Interviewer: How does a nanobody grip a helical surface where acidic side chains surround a few greasy ones?

Designer: It has to cover the hydrophobic patch while accommodating the charges around it. Here that surface belongs to a bacterial peptide chain release factor domain-containing protein. All structures and binding effects we discuss are computed, not measured.

Interviewer: The target is: MLDKLQTIEKRYTQLQEQSIDPATMADMTKYIAINKELSGLKEVYDLAVAYRKCRGQIDEAKEIINNESDKDMVEMAEEELSTAEEELPDLEQKIKIALLPKDPNDDKDIYLEIRPAAGGDEA

The starting nanobody is: QVQLVESGGALVQPGGSLRLSCAASGFAVSTRAMRWYRQAPGKEREWVAGMLATTGRTSYEDSVKGRFTISRDDARNTVYLQMNSLKPEDTAVYYCNVRLGGDYWGQGTQVTVSS

Numbering runs sequentially along each chain, without an antibody scheme. Mutated residues are the binder's, and their contact partners are the target's. What does the opening round do with Gly50Phe and Leu52Ile?

Designer: In CDR2, Gly50 grazes Met73 and Met76, while Leu52 rests against Glu60, Met76 and Glu80. The modelled interaction gets weaker. Ile52 keeps those partners and Phe50 presses against Ile64 and both methionines, but the binder's Tyr37 loses its hydrogen bond to the target's Asp70. The ring may be shifting the fit.

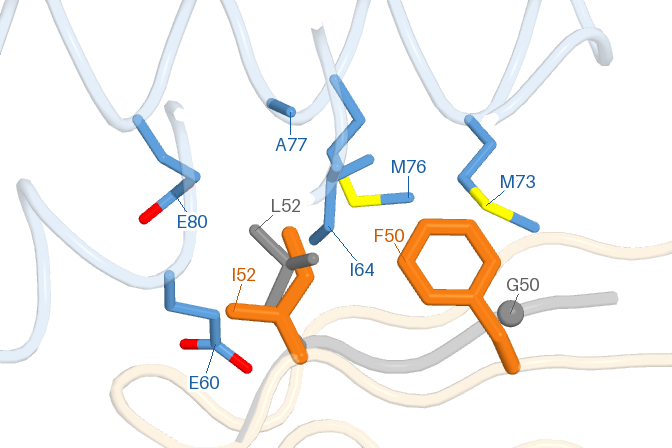
Gly50Phe and Leu52Ile near the target's Ile64, Met73 and Met76, with old side chains gray, new ones orange and target residues blue. Here and below, any dashes link polar atoms that lie close in one sampled model; the description keeps to bonds found in a majority of the models.

Interviewer: What about Leu52Asp with Arg99Lys?

Designer: Leu52 lies between glutamates, and Arg99, in CDR3, brushes Asn67 and Ser69. The modelled interaction gets far weaker, with no reliable placement. Aspartate among acids is the likelier culprit, though neither mutation appears alone.

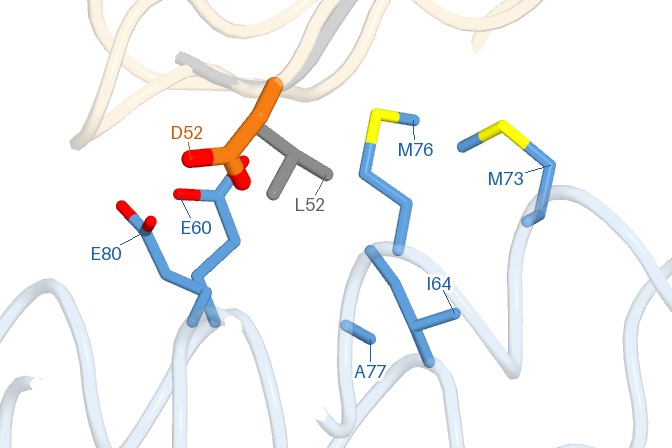
Leu52Asp laid onto the earlier pose, near the target's Glu60, Met76 and Glu80.

Interviewer: And Ala33Asn with Thr54Ser?

Designer: CDR1's Ala33 skims Glu60, Ile64 and Met73. CDR2's Thr54 touches Lys53 and Gln57 and hydrogen-bonds to Glu60. Predicted binding is much weaker, and the pose becomes uncertain. Crowding at 33 or a missing methyl at 54 could be responsible.

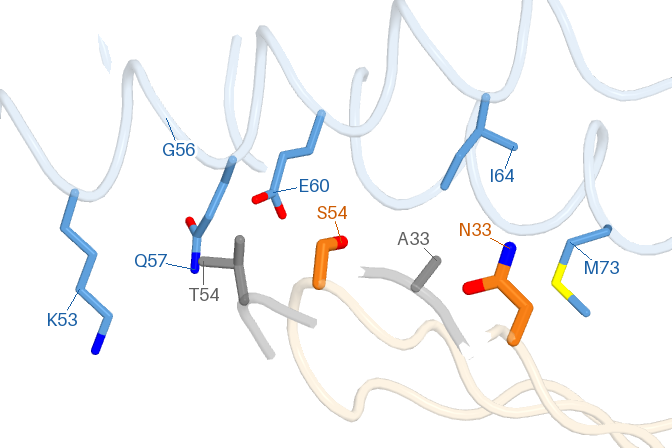
Ala33Asn and Thr54Ser near the target's Gln57, Glu60 and Ile64.

Interviewer: How does Arg35Lys fare?

Designer: Arg35, in CDR1, hydrogen-bonds to Ser69 and leans on Met73. The modelled interaction gets stronger, making this the baseline. Lys35 keeps Met73 and forms a salt bridge with Glu68, and that charge pairing probably explains the gain.

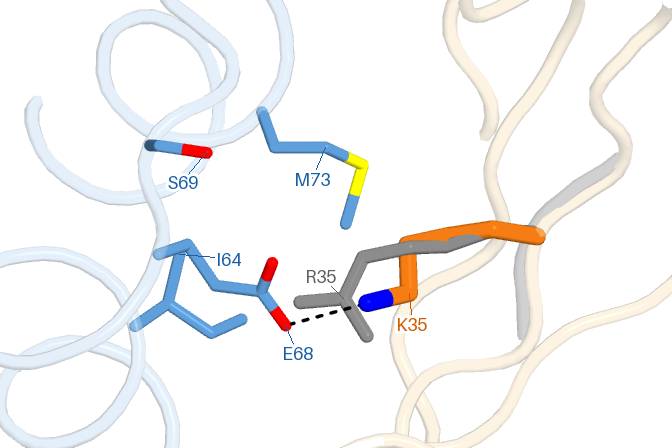
Arg35Lys beside the target's Glu68, Ser69 and Met73.

Interviewer: What comes of Leu52Ile, Thr58Ile and Arg99Glu together?

Designer: Leu52 has its same partners, CDR2's Thr58 grazes Met76, and Arg99 brushes Asn67 and Glu68. The modelled interaction weakens. Ile52 trades Glu80 for Ile64, Ile58 stays peripheral, and Glu99 sits near Glu63, where repulsion may contribute.

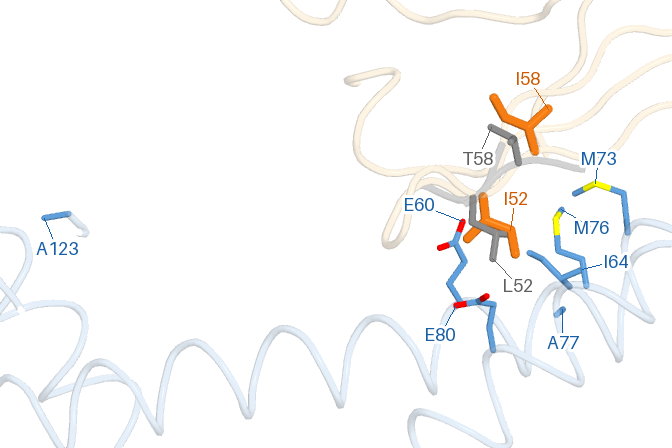
Leu52Ile and Thr58Ile with the target's Glu60, Ile64, Met76 and Glu80.

Interviewer: And Arg99Tyr alone?

Designer: Arg99 only just reaches Asn67 and Glu68. Predicted binding is essentially unchanged, so the baseline stays. Tyr99 lies against Asn67 and hydrogen-bonds to it, yet those contacts bring no clear benefit.

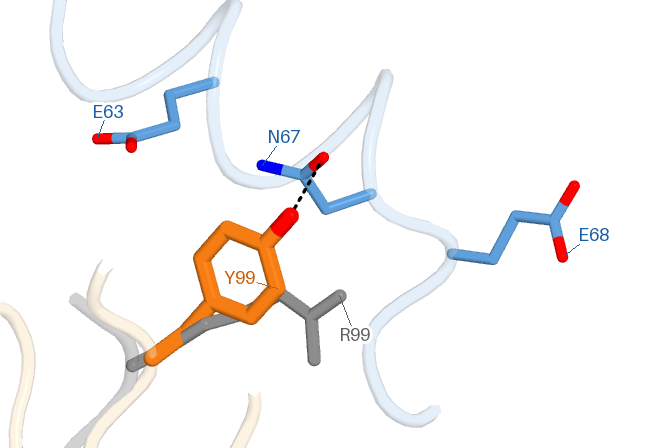
Arg99Tyr near the target's Glu63, Asn67 and Glu68.

Interviewer: What does Gly50Ala do?

Designer: Gly50 makes only glancing contact with the methionines. The modelled interaction gets weaker. Ala50 meets Met73, but the binder's Tyr37 loses packing against the target's Asp70, and the binder's Asp62 approaches the target's Asp72. The methyl may nudge the binder into a poorer position.

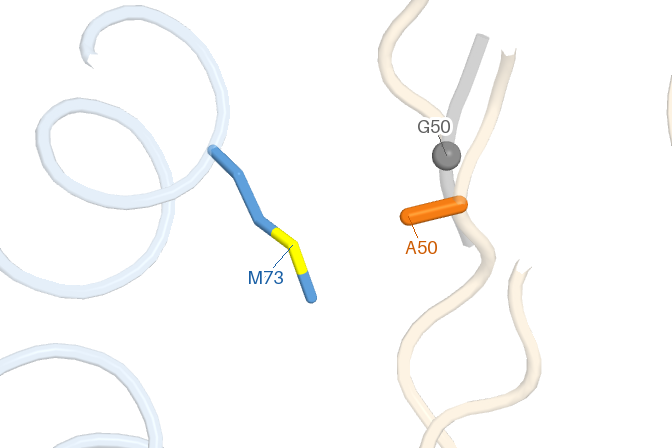
Gly50Ala beside the target's Met73.

Interviewer: What about Arg57His with Arg99Tyr?

Designer: CDR2's Arg57 lies along Met76 and forms salt bridges with Glu79 and Glu80, while Arg99 is marginal. The pair gives a weaker modelled interaction. His57 reaches only Glu80, with a hydrogen bond, and Tyr99 touches Asn67. Since Tyr99 alone is neutral, losing arginine's charge and reach at 57 probably accounts for it.

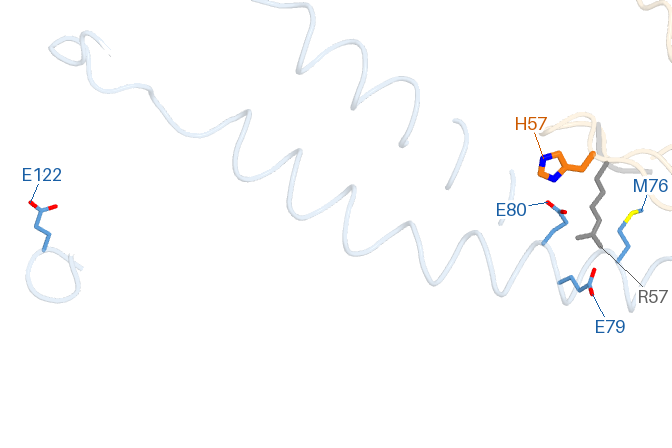
Arg57His near the target's Met76, Glu79 and Glu80.

Interviewer: And Thr54Ile with Arg99Tyr?

Designer: Thr54 touches Gly56 and Gln57, bonding to Glu60 through both side chain and backbone. Arg99 still skims Asn67 and Glu68. The modelled interaction strengthens, and both mutations enter the baseline. Ile54 keeps the backbone bond and adds Lys53, while Tyr99 hydrogen-bonds to Asn67. Given tyrosine's neutrality alone, isoleucine's broader nonpolar contact likely drives the gain.

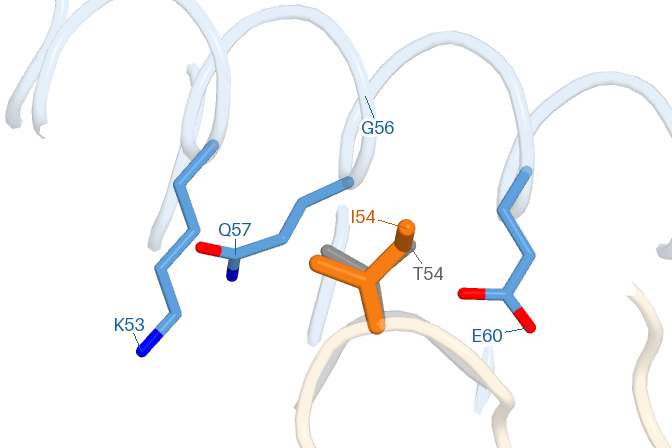
Thr54Ile with the target's Lys53, Gly56, Gln57 and Glu60.

Interviewer: Where do Gly50Ser and Ile54Glu lead?

Designer: Gly50 hovers by the methionines, and Ile54 covers Lys53, Gly56 and Gln57. Predicted binding becomes far weaker, without a dependable pose. Glu54 would bring negative charge beside Glu60, although polar Ser50 may also hurt.

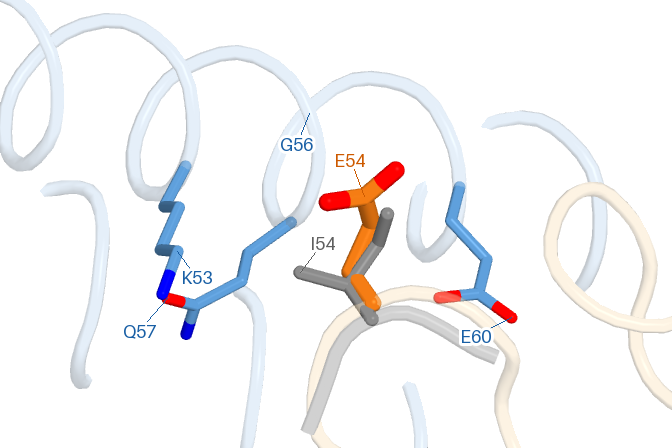
Ile54Glu near the target's Lys53, Gln57 and Glu60.

Interviewer: What happens with Lys35Arg, Gly50Ala and Thr55Ser?

Designer: Lys35 pairs with Glu68 and touches Met73, and Gly50 grazes the methionines. CDR2's Thr55 contacts Gln57 and hydrogen-bonds to Glu80. The modelled interaction gets stronger, and all three join the baseline. Arg35 now makes the Glu68 bridge, Ala50 meets both methionines, and Ser55 keeps threonine's partners. The binder's Arg57 exchanges its bridge to the target's Glu79 for a hydrogen bond to Thr83, and the binder's Tyr99 now bonds to the target's Asn67 backbone. Ala50 hurts on an earlier baseline, so context seems important, and no single mutation earns the credit.

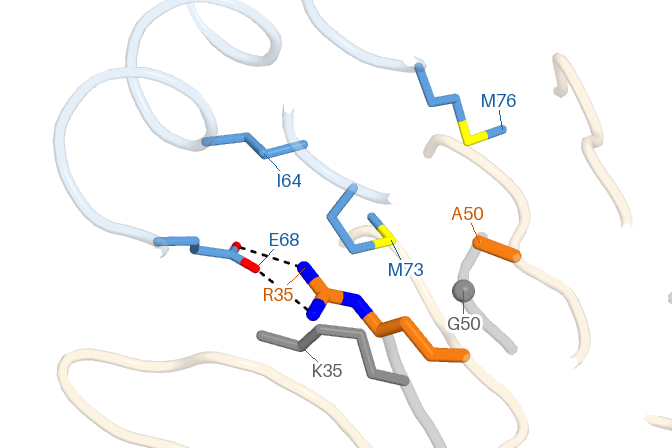
Lys35Arg and Gly50Ala near the target's Glu68, Met73 and Met76.

Interviewer: How about Arg35Val?

Designer: Arg35 bridges to Glu68 and rests on Met73. This round weakens the modelled interaction. Val35 keeps only Met73, the binder's Asp103 sits near the target's Glu68, and the binder's Tyr99 loses its hydrogen bond. Positive charge here apparently matters.

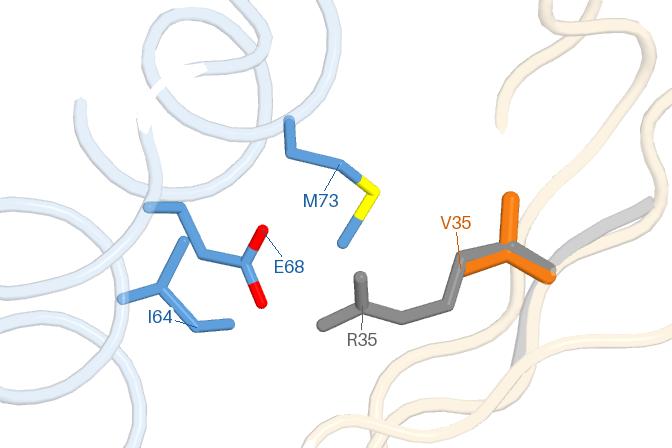
Arg35Val beside the target's Glu68 and Met73.

Interviewer: And Ala53Lys with Tyr99Gly?

Designer: CDR2's Ala53 hydrogen-bonds to Glu60 through its backbone, while Tyr99 covers Asn67 and Glu68. The modelled interaction gets much weaker, and no trustworthy pose emerges. Lysine may not fit, and glycine gives up the ring, but their effects cannot be separated.

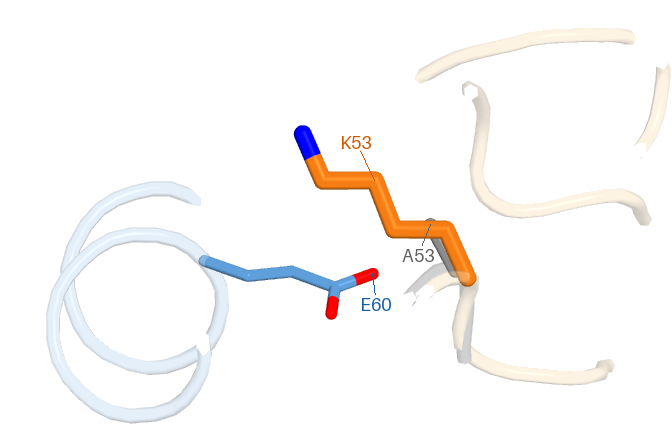
Ala53Lys beside the target's Glu60.

Interviewer: What does Ala33Gly change?

Designer: Ala33 lightly touches Glu60, Ile64 and Met73. Predicted binding holds level, and the baseline stays. Gly33 grazes only Glu60, suggesting the methyl contributes little.

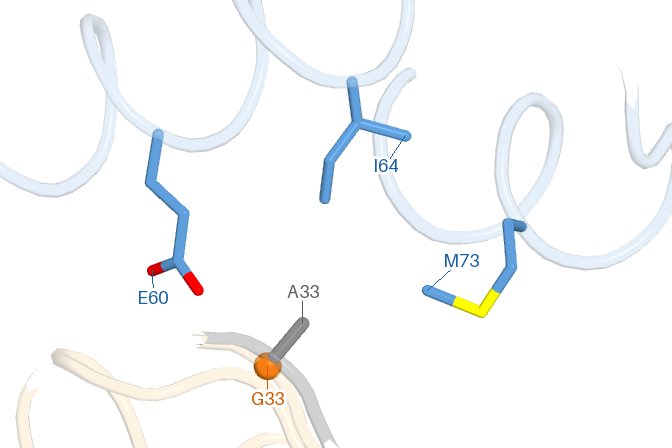
Ala33Gly near the target's Glu60, Ile64 and Met73.

Interviewer: What of Arg35Ile, Ala50Val and Ser55Asn?

Designer: Arg35 holds Glu68, Ala50 meets the methionines, and Ser55 bonds to Glu80. The modelled interaction is far weaker, with the placement unresolved. Isoleucine cannot form the salt bridge, and the larger residues at 50 and 55 may add crowding.

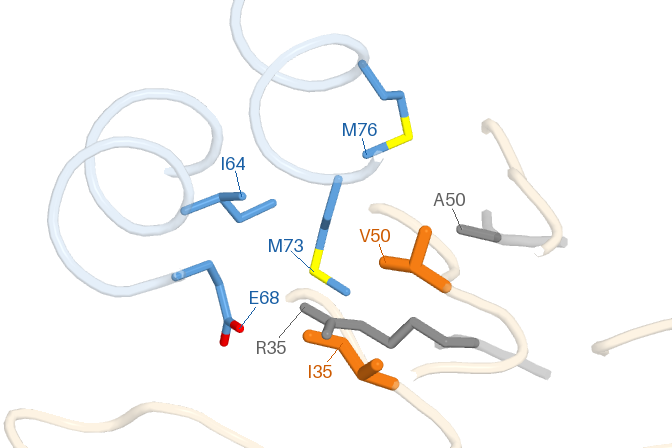
Arg35Ile and Ala50Val near the target's Glu68, Met73 and Met76.

Interviewer: And Leu100Ile?

Designer: Leu100, in CDR3, has no persistent target contact. The modelled interaction stays about the same, as does the baseline. Ile100 finds no steady partner either, which probably explains the indifference.

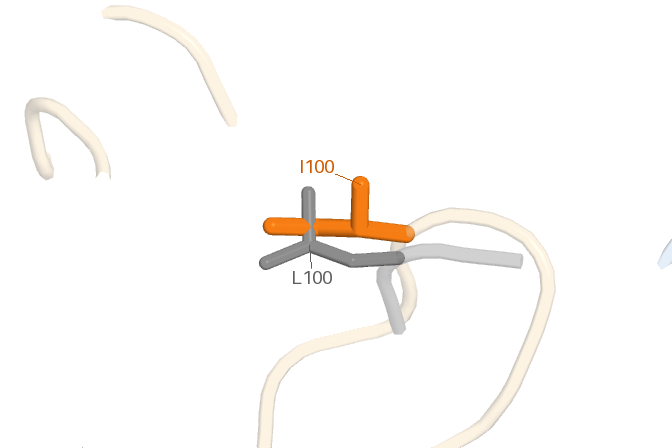
Leu100Ile, with no target residue close enough to draw.

Interviewer: How do Ala33Asn and Ser55His fare?

Designer: Ala33 skims Glu60, Ile64 and Met73, while Ser55 touches Gln57 and bonds to Glu80. Predicted binding gets much weaker, leaving no credible pose. Both Asn33 variants behave this way, hinting at limited room, but each carries another mutation.

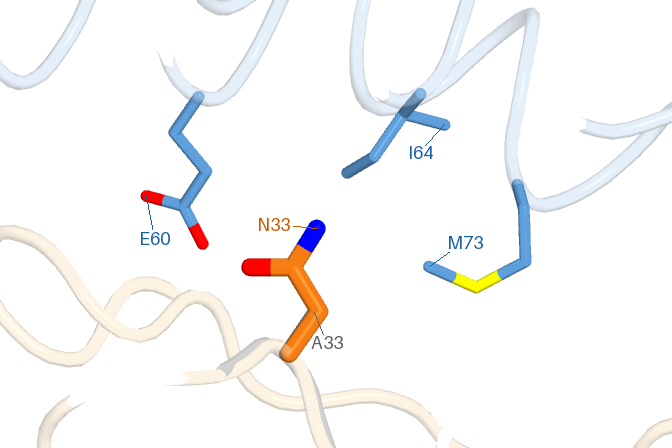
Ala33Asn laid onto the earlier pose, near the target's Glu60, Ile64 and Met73.

Interviewer: What about Ser55Thr with Tyr99Arg?

Designer: Ser55 bonds to Glu80, and Tyr99 lies against Asn67 and Glu68. The modelled interaction gets far weaker. Thr55 keeps its hydrogen bond, and Arg99 bonds to Asn67's backbone and bridges to Glu68. However, the binder's Tyr37, Ala50 and Arg57 lose contacts with the target's Asp70, Met76 and Thr83, respectively. A shifted fit may contribute, though the contacts don't fully explain so large a drop.

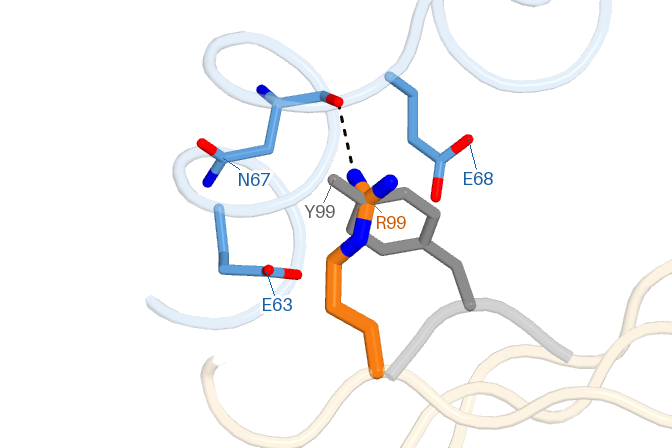
Tyr99Arg near the target's Glu63, Asn67 and Glu68.

Interviewer: Which design comes out best overall?

Designer: The baseline from round eleven, carrying Gly50Ala, Thr54Ile, Thr55Ser and Arg99Tyr, with Arg35 restored. Its modelled interaction is far stronger than the starting design's, and its interface is confidently predicted.

Its sequence is: QVQLVESGGALVQPGGSLRLSCAASGFAVSTRAMRWYRQAPGKEREWVAAMLAISGRTSYEDSVKGRFTISRDDARNTVYLQMNSLKPEDTAVYYCNVYLGGDYWGQGTQVTVSS

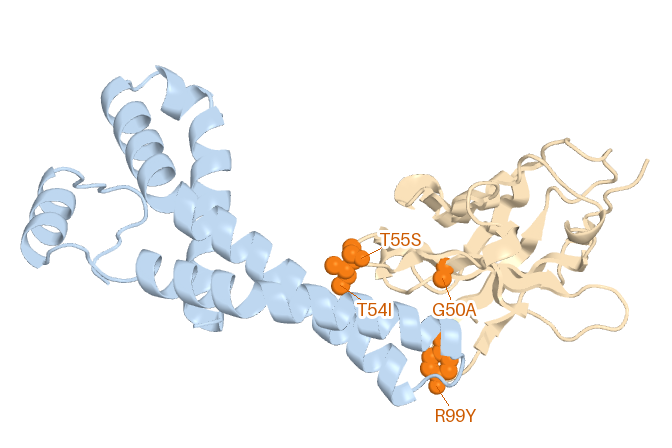
The final complex, with the target pale blue, the binder pale orange and side chains that differ from the start as orange spheres.

Interviewer: So what does this target want from a binder?

Designer: The predictions favor positive side chains at binder positions 35 and 57, paired with the target's Glu68 and Glu80. Between them, the binder's Trp47, Ala50, Leu52 and Ser59 cover the target's Met73 and Met76, with alanine at 50 favored only in combination.

The favored CDR2 also has hydrophobic isoleucine at 54, a small hydroxyl residue at 55, and backbone hydrogen bonds from 53 and 54 to the target's Glu60. The binder's Tyr37 and Tyr99 supply hydrogen bonds to the target's Asp70 and Asn67.

The predictions disfavor removing the charge at 35 or 57. On less certain evidence from combined mutations, they also argue against acids at 52, 54 or 99, and against bulkier side chains at 33, 50, 53 or 55.